The binder covers a patch near the N-terminus of the target, formed by a short helix, the long loop that follows it and a further helical turn. The target is deoxyuridine 5'-triphosphate nucleotidohydrolase from an unclassified Chloroflexota bacterium, and the sequence shown may be one domain of it. The binder is a 64-residue minibinder with three helices. All structures and outcomes here come from prediction, with no affinity measured.

Target sequence: MPLTKNELIKYLNPLEGQPLVENMVDPAVQVQPAGIDLSLQKIFRFVSSATVAFTQAETHLPEYEEVPFDEKGLALLVPGPYKLVVNEIVHLPPNLMGIAQPRSTMLRCGATVNTALWDPGYNGRSELLLVVHNPQGLQLAYQARVAQLCFYELSSSLGEGETYQGRYQGENVRAG

Starting binder: QPLSDEEFLLLLVWYRTQIKKAKTPEERRAVKRAYRALIEAYKESHGDPSEYVEEAIAYYLKNF

Modelled complex:
């Protein structure tokens, strides 16, 4: 069962440690009954091939090129895949994991948003995959709400050394 | 109409973000003054807030 708004608000105002999510544009809008909306910060197109292998040492990420927002705060996207970076910074405690879905508005506009799971102990400003399927393209505004992140309690909390220690820990936090 | 506990706690989240984003010491002080004024106004209008809200107020006044 995902955390409800009352539980989310307690995790957002913790009495110790880091808030579950920070850097929201407007928490009154983004904190939903069963999750938190994620807002758009940056868009990148893929500009090289990549290799995904069993080990991190054999995995080689592609190159990216930023798609700028225009003077009206809009990015014009032709059909195809994009990497998104969100505004929000997530701090998952050892007892929670995260799963996101695209907001229905994205689907209604002919685009999908795909994500990985958020592992317990993850700290970062997350990246999402956008695919624009609409043959007429899509305009995305800076800070558009593109996905909703839900948070789930694990059956038991993870101990020291069991939480996320992967390649993307701390990603995008200082790059803003 | 006074703020609900939920509305108040979400405003605290918003204000903490504004404090971190402040570009100048003057802007940061102004945001902190508004933050503290919100907390005092909420306390005056509610008389007896929930235990969790009281703990959050005490914690965040001390640390921000």
């Amino acid at each position: 069962m995902p955390l409800t708004k009352n539980e989310l608000i307690k995790y957002l105002n913790p009495l110790e440690g880091q808030p579950l999510v920070e850097n929201m544009v407007d928490p009154a809008v983004q904190v939903q009954p069963a999750g938190i909306d994620l807002s758009l910060q940056k868009i990148f197109r893929f500009v090289s091939s990549a290799t995904v292998a069993f080990t991190q040492a054999e995995t080689h990420l592609p190159e990216y090129e930023e798609v700028p927002f225009d003077e009206k705060g809009l990015a014009l996207l032709v059909p195809g895949p994009y990497k998104l970076v969100v505004n929000e910074i997530v701090h998952l405690p050892p007892n929670l994991m995260g799963i996101a879905q695209p907001r229905s508005t994205m689907l209604r506009c002919g685009a999908t948003v795909n994500t990985a799971l958020w592992d317990p102990g993850y700290n970062g400003r997350s990246e999402l995959l956008l695919v624009v399927h609409n043959p007429q393209g899509l305009q995305l505004a800076y800070q558009a709400r593109v996905a909703q992140l839900c948070f789930y309690e694990l059956s038991s909390s993870l101990g020291e050394g069991e939480t996320y220690q992967g390649r993307y820990q701390g990603e995008n936090v200082r790059a803003g | 109409q006074p703020l609900s506990d939920e509305e108040f706690l979400l405003l605290l989240v918003w204000y903490r973000t504004q404090i971190k984003k402040a570009k100048t010491p003057e802007e940061r002080r102004a945001v902190k003054r508004a933050y503290r004024a919100l907390i005092e106004a909420y306390k005056e209008s509610h008389g007896d807030p929930s235990e969790y809200v009281e703990e959050a107020i005490a914690y965040y006044l001390k640390n921000f």

At the start, binder helix 1 lies across the target's Ile9, Leu12, Pro27 and Val31, with salt bridges to target Lys5 at one end and Glu22 at the other. Binder helix 3 meets the target's Lys10 and Asn13 to Leu15. Each variant is built on the best design so far, the incumbent, and compared with it. Replacements always refer to the binder.

Y59H, in helix 3, leaves the design about as likely to bind, by the model. Histidine rests against target Leu15 just as tyrosine does, which suggests that a smaller, more polar ring can serve this contact. The starting design remains the incumbent.

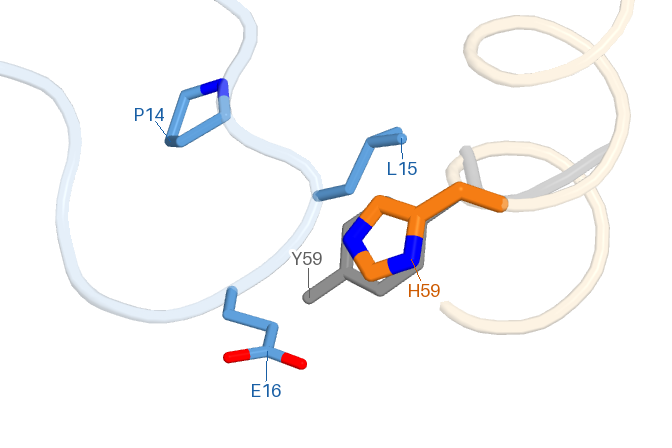
Y59H beside target Pro14, Leu15 and Glu16, with the old side chain in gray, the new one in orange and target residues in blue. Each close-up shows one of several predicted models, with close polar atoms joined by dashes; a bond that most other predictions lack is treated as absent in the text.

With A56V, also in helix 3, the model finds binding more likely. Alanine only grazes target Leu15, whereas valine packs against target Asn13. Its extra methyl groups probably fill space beside the loop, enough to outweigh the hydrogen bond that binder Tyr52 loses to the backbone of target Lys10. This variant becomes the incumbent.

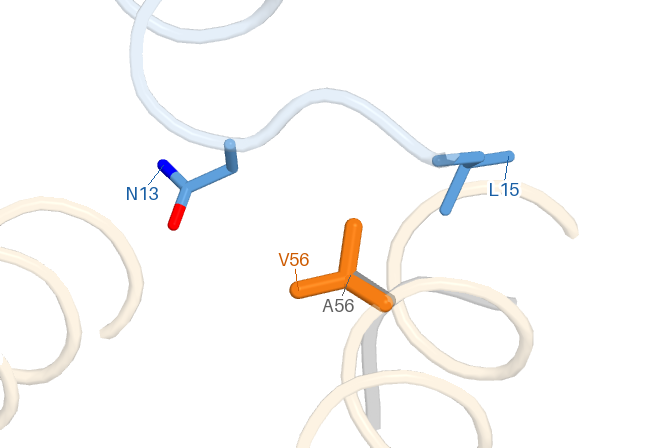
A56V with target Asn13 and Leu15.

E6W, early in helix 1, makes the design less likely to bind in the model. Tryptophan keeps the packing against target Lys5 and Ile9 but cannot form glutamate's salt bridge with Lys5. Losing that charge pair is the probable cost, and Glu6 stays.

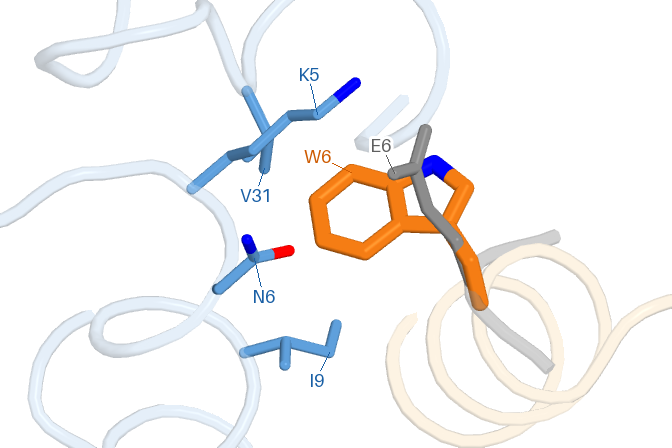
E6W with target Lys5, Asn6, Ile9 and Val31.

Combining R16H, K20L and Y60I lowers the predicted chance of binding. Binder Arg16 hydrogen-bonds to target Asn13 and the backbone of target Leu12, and binder Lys20 pairs with target Glu22; their replacements merely brush Glu22. Ile60 loses tyrosine's hold on target Asn13 and Pro14. Binder Tyr52 regains its bond to the backbone of target Lys10, but the net loss of polar contacts may explain the decline. The variant is dropped.

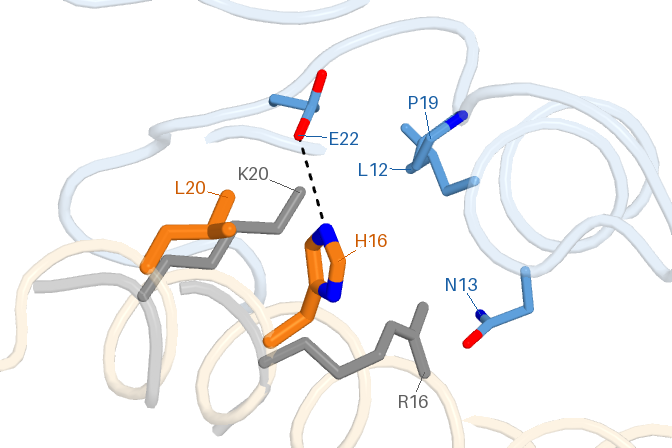
R16H and K20L with target Leu12, Asn13, Pro19 and Glu22.

K21N, E40R, A41S and E55K together give a design that is more likely to bind, by the model. The contacts offer no clear reason. Binder position 21 still hydrogen-bonds to target Asn23, position 55 still packs on target Leu15, and the helix 2 positions make no lasting contact. Binder Arg16 even trades its hydrogen bonds for packing on target Pro19, while binder Tyr60 switches from packing on target Asn13 to hydrogen-bonding with it. The added positive charge might suit a loop carrying target Glu16 and Glu22, but no single replacement can be credited. All four enter the incumbent.

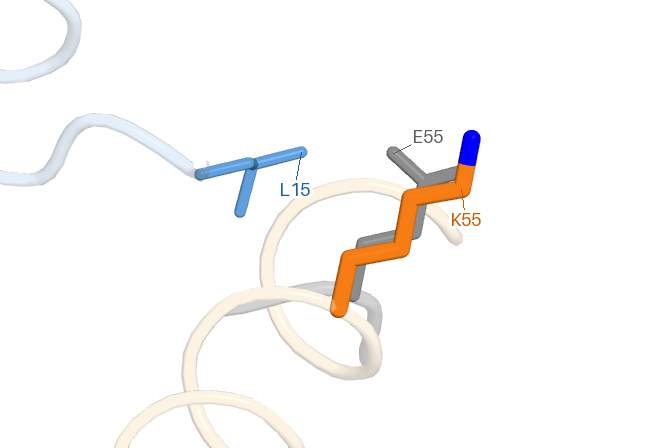
E55K with target Leu15.

A variant with L9V, L10K and Y59E is predicted to be far less likely to bind. The model cannot place it reliably, so its contacts are unknown. In the incumbent, binder Leu9 lies on target Ile9, Leu10 on target Ile9, Pro27 and Val31, and Tyr59 on target Leu15. Putting charges against these nonpolar surfaces is a plausible cause, and the incumbent stands.

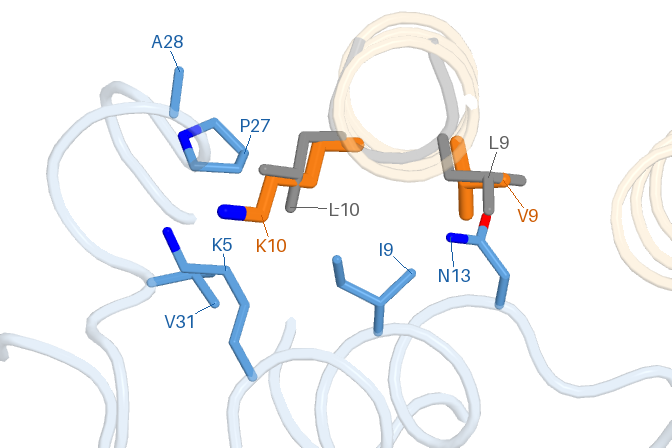
L10K and L9V, laid onto the earlier design's pose, with target Lys5, Ile9, Asn13, Pro27, Ala28 and Val31.

The modelled likelihood of binding falls sharply with E6N, L10D, T17S and K20R. Binder Asp10 takes over the salt bridge to target Lys5 from position 6, but gives up leucine's packing on target Pro27 and Val31. Arg20 keeps the pairing with target Glu22, and Ser17 finds target Pro27 and the Met24 backbone, while binder Trp14 and Asn21 lose their hydrogen bonds. The new contacts apparently cannot repay these losses, and nothing is kept.

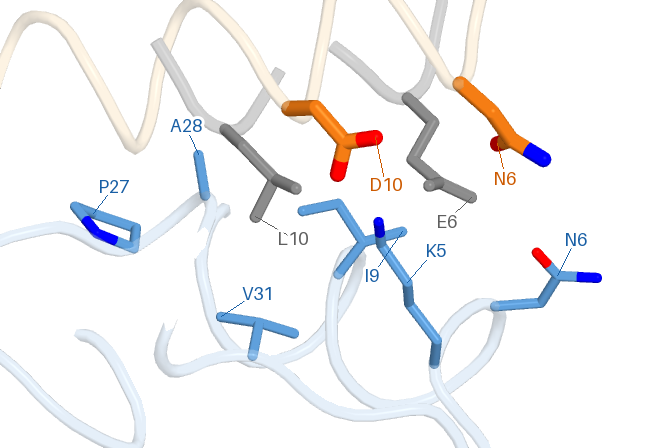
L10D and E6N with target Lys5, Asn6, Ile9, Pro27, Ala28 and Val31.

E44A, G47P and Y52E make little difference to how likely the model thinks binding is. The first two, in helix 2 and the following loop, are clear of the target. Glu52 still packs on target Lys10, although tyrosine's hydrogen bond to the backbone of target Asn13 is gone. That bond seems dispensable in this setting, perhaps because an acid suits the neighbouring lysine. The incumbent is unchanged.

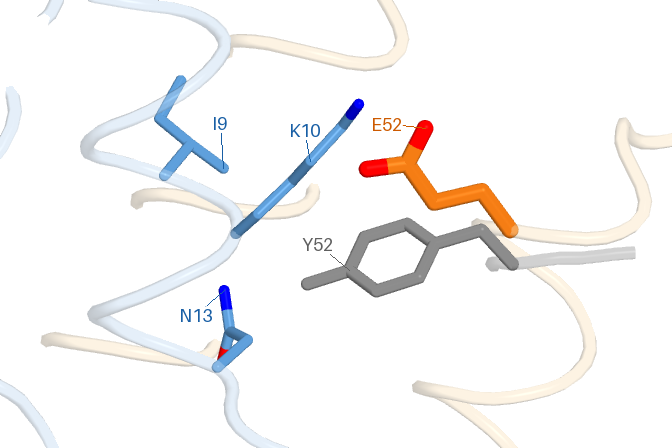
Y52E with target Ile9, Lys10 and Asn13.

By the model, E6N, L9I, R16Y and Y52F leave the binder much less likely to bind. Its Asn6 hydrogen-bonds to the target's Asn6 in place of the salt bridge to target Lys5. Positions 9 and 52 both lose their hydrogen bonds with target Asn13. Tyr16 adds packing on target Pro14, and Phe52 on target Ile9 and Leu15, so the set broadly trades polar links for nonpolar contact. That trade may be what hurts, and the variant is set aside.

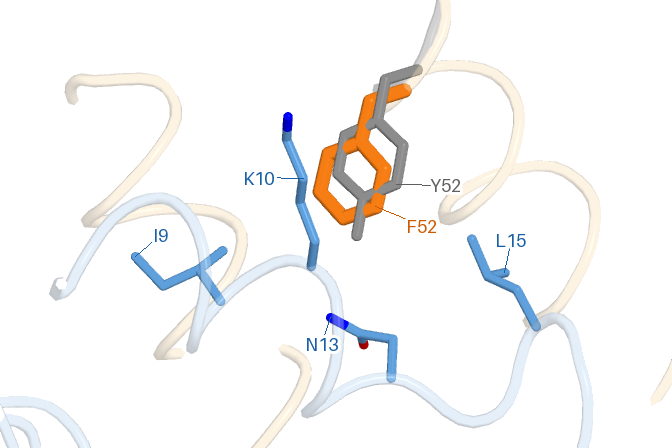
Y52F with target Ile9, Lys10, Asn13 and Leu15.

L10E, N21F, Y52L and Y59F make binding far less likely in the prediction, which yields no dependable arrangement of the two proteins. In the incumbent's pose, Glu10 would put a charge against target Ile9, Pro27 and Val31. Phe21 and Leu52 would lack the groups that hydrogen-bond to target Asn23 and Asn13. Any of these could contribute, and none is retained.

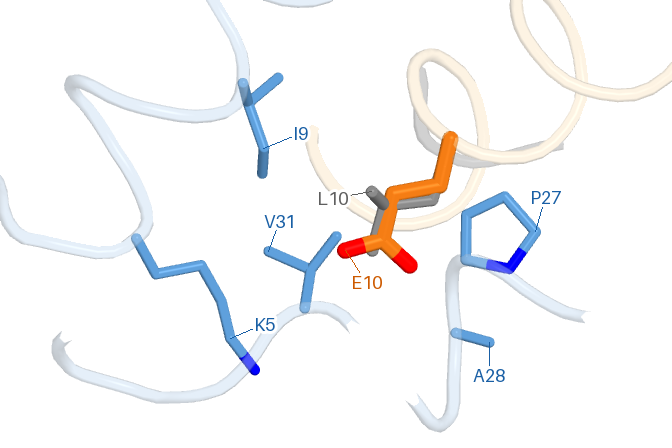
L10E, laid onto the earlier design's pose, with target Lys5, Ile9, Pro27, Ala28 and Val31.

For L10Y, V13Y and Y59V, the computed chance of binding is much lower. Binder Tyr10 extends to target Ala28, Tyr13 hydrogen-bonds to the backbone of target Val21, Asn23 and Met24, and Val59 stays on target Leu15. However, binder Trp14 loses its bond to the backbone of target Val25, and the packing of Glu6 on target Lys5 and Thr17 on target Asn23 disappears. The large rings may keep helix 1 from seating properly. The incumbent holds.

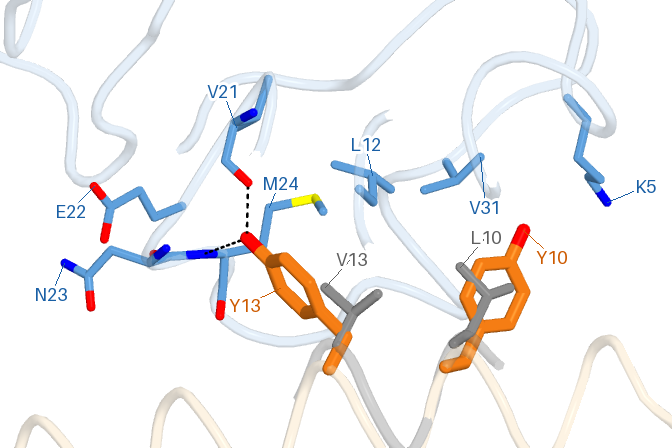
V13Y and L10Y with target Lys5, Leu12, Val21, Glu22, Asn23, Met24 and Val31.

L9F, L10M, Y52F and V56Y produce a variant that the model considers far less likely to bind. Methionine keeps leucine's partners and adds target Lys5. Binder positions 9 and 52 lose their hydrogen bonds with target Asn13, while Tyr56 bonds to the backbone of target Lys10 and Asn13. Binder Val13 comes away from target Leu12, and Lys55 from target Leu15. Added bulk may shift both helices, though the contacts single out no cause. The variant is discarded.

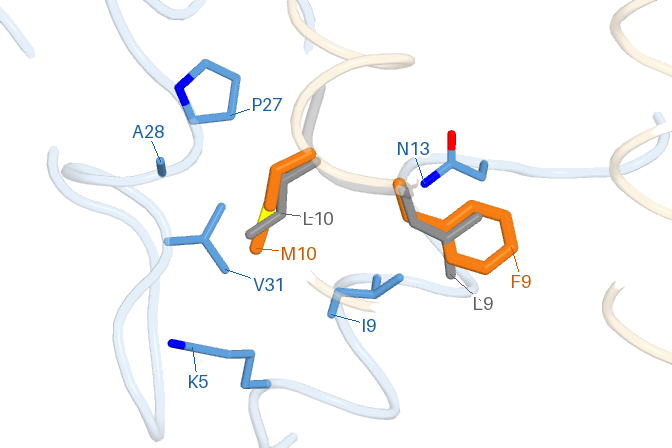
L10M and L9F with target Lys5, Ile9, Asn13, Pro27, Ala28 and Val31.

After T24S, binding is neither more nor less likely, by the model. This position lies in the loop after helix 1, where neither side chain holds a contact with the target, so removing a methyl group plausibly matters little. Thr24 stays.

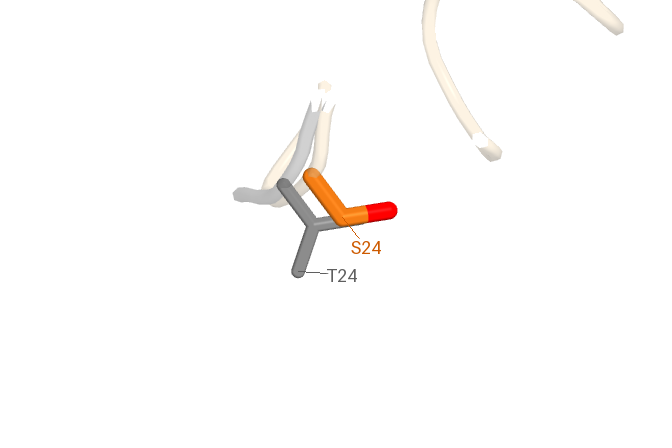
T24S, with no target residue near enough to be drawn.

L10Y alone makes the design far less likely to bind, according to the model. Tyrosine still meets target Ile9, Pro27 and Val31 and adds Ala28, while binder Glu6 stops packing on target Lys5. Binder Arg16 and Tyr60 rearrange their hydrogen bonds along the loop. This replacement suffices for a large loss, suggesting that the patch fits a compact aliphatic side chain better than a long ring with a polar tip. Leu10 is retained.

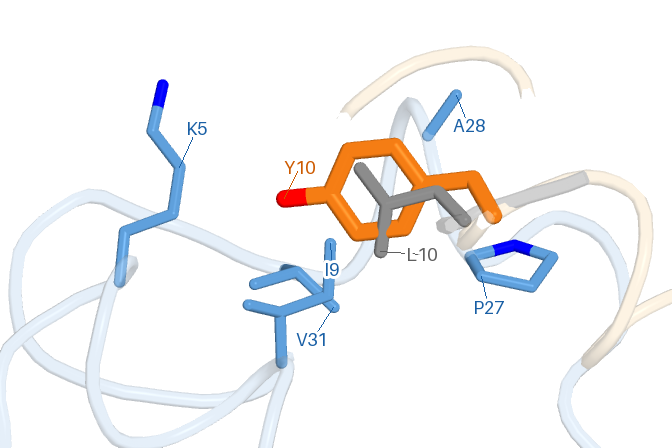
L10Y with target Lys5, Ile9, Pro27, Ala28 and Val31.

With E6A, L9F, L12A and R16V, the predicted likelihood of binding drops steeply, and no trustworthy pose emerges. Alanine at position 6 cannot pair with target Lys5, Phe9 would add bulk over target Ile9, and Val16 is probably too short to reach target Pro19. Binder Leu12 has only a glancing contact with target Asn13 to lose. The effects cannot be separated, and the incumbent remains.

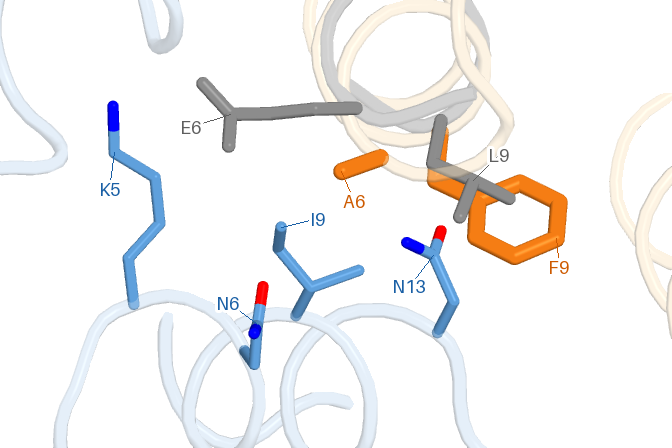
L9F and E6A with target Lys5, Asn6, Ile9 and Asn13.

D5E, L11A and N63R raise the likelihood of binding, by the model. None of these positions makes a persistent target contact, before or after. Binder Arg16 leaves target Pro19 and recovers its hydrogen bonds to target Leu12 and Asn13, and binder Tyr60 returns to packing on Asn13. Those shifts also occur in less favored variants, so they do not explain the gain. An indirect effect on the binder's helices is possible. This becomes the incumbent.

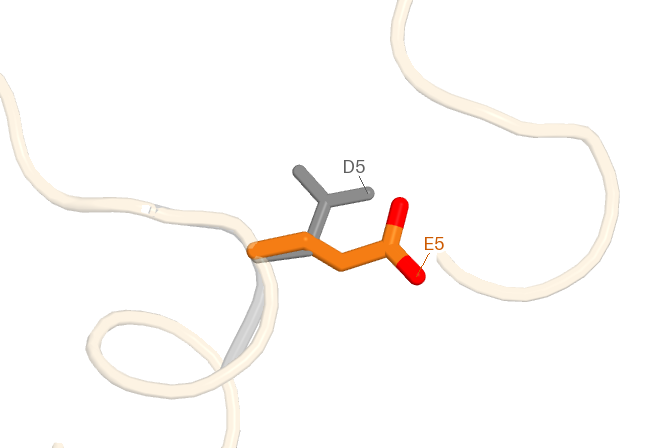
D5E, with no target residue near enough to be drawn.

On this incumbent, E6W gives a binder that is less likely to bind in the model. Tryptophan now also reaches target Val31 and hydrogen-bonds to the backbone of target Lys5, but the salt bridge is again missing, and binder Tyr60 stops packing on target Pro14. The repeated result points to charge mattering more than contact area here. Glu6 is kept.

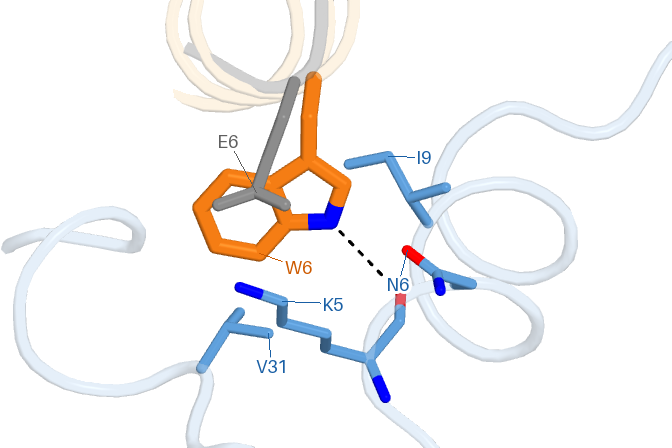
E6W in the updated binder, with target Lys5, Asn6, Ile9 and Val31.

Y52R reduces the modelled chance of binding. Arginine hydrogen-bonds to the backbone of target Lys10 and Asn13 and touches target Leu15, but gives up tyrosine's packing on Lys10. Binder Arg16 loses its hydrogen bonds, and Tyr60 swaps its bond to target Pro14 for one to Asn13. Since glutamate was tolerated here in combination, a positive charge beside target Lys10 may be the difficulty. Tyr52 stays.

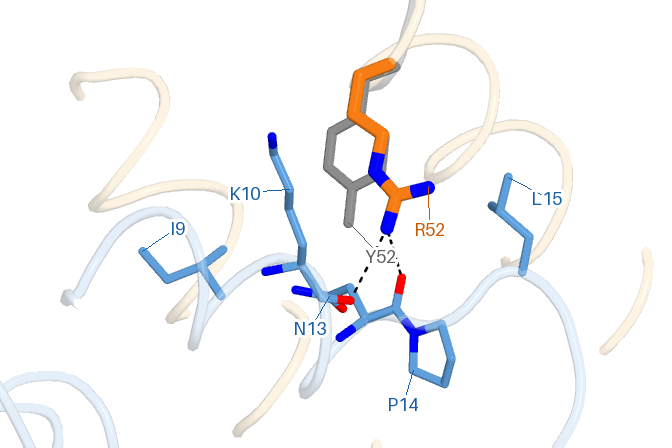
Y52R with target Ile9, Lys10, Asn13, Pro14 and Leu15.

The model rates a variant with L10K, T17E and Y59H as much less likely to bind. Binder Lys10 still lies on target Ile9, Pro27 and Val31, bringing a charge to that nonpolar patch. Glu17 bonds to the backbone of target Asn23 but sits near the like charge of target Glu22. Binder Trp14 loses its bond to target Val25, and Tyr60 its packing on target Pro14. His59 stays on target Leu15 and was neutral alone earlier, so the two charges are the likelier causes. The variant is not adopted.

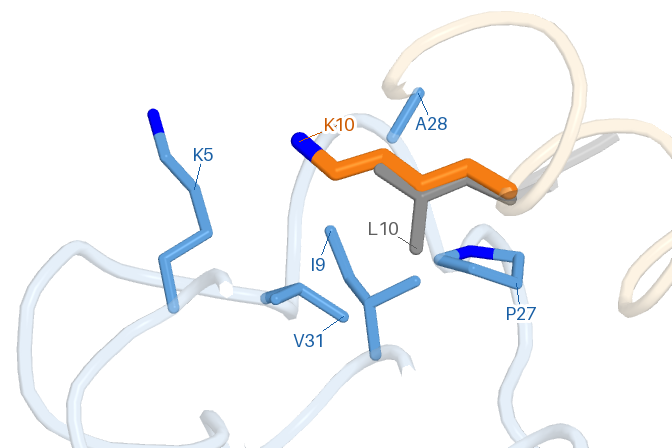
L10K with target Lys5, Ile9, Pro27, Ala28 and Val31.

The best design overall carries D5E, L11A, K21N, E40R, A41S, E55K, A56V and N63R. By the model, it is far more likely to bind than the starting design, and its interface is predicted with confidence.

Final binder: QPLSEEEFLLALVWYRTQIKNAKTPEERRAVKRAYRALIRSYKESHGDPSEYVEKVIAYYLKRF

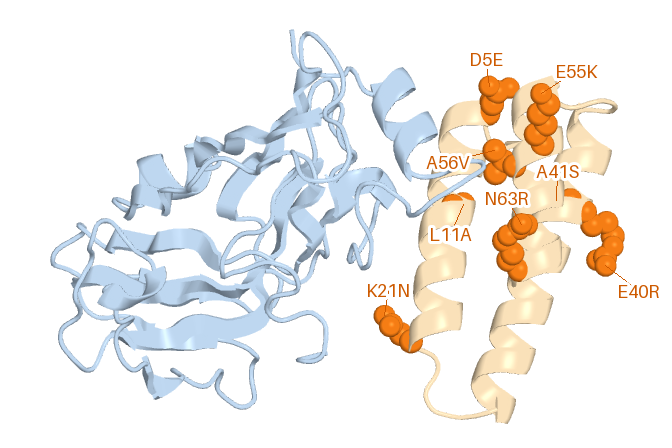
The final complex, with the target in pale blue, the binder in pale orange and the side chains that differ from the start as orange spheres.

Against this target, the predictions favor a compact hydrophobic face on binder helix 1: Leu10 on target Ile9, Pro27 and Val31, flanked by Leu9 and Val13. Every variant that replaces Leu10 fares far worse, although only tyrosine is tested alone. Polar contacts frame this face, most clearly an acid at binder position 6 opposite target Lys5. The best design also keeps Trp14 bonded to the backbone of target Val25, Arg16 near target Leu12 and Asn13, Lys20 paired with target Glu22, and Asn21 bonded to target Asn23, though none of these is tested singly.

On binder helix 3, the predictions favor valine over alanine at position 56, against target Asn13, with Tyr60 retained beside target Pro14. Position 59 accepts tyrosine or histidine on target Leu15, and position 52 accepts tyrosine or, in one combination, glutamate beside target Lys10. They weigh against charges or large rings at position 10, losing the acid at position 6, arginine at position 52 and, less certainly, an acid near target Glu22. Extra contacts from bulkier side chains do not by themselves improve predicted binding.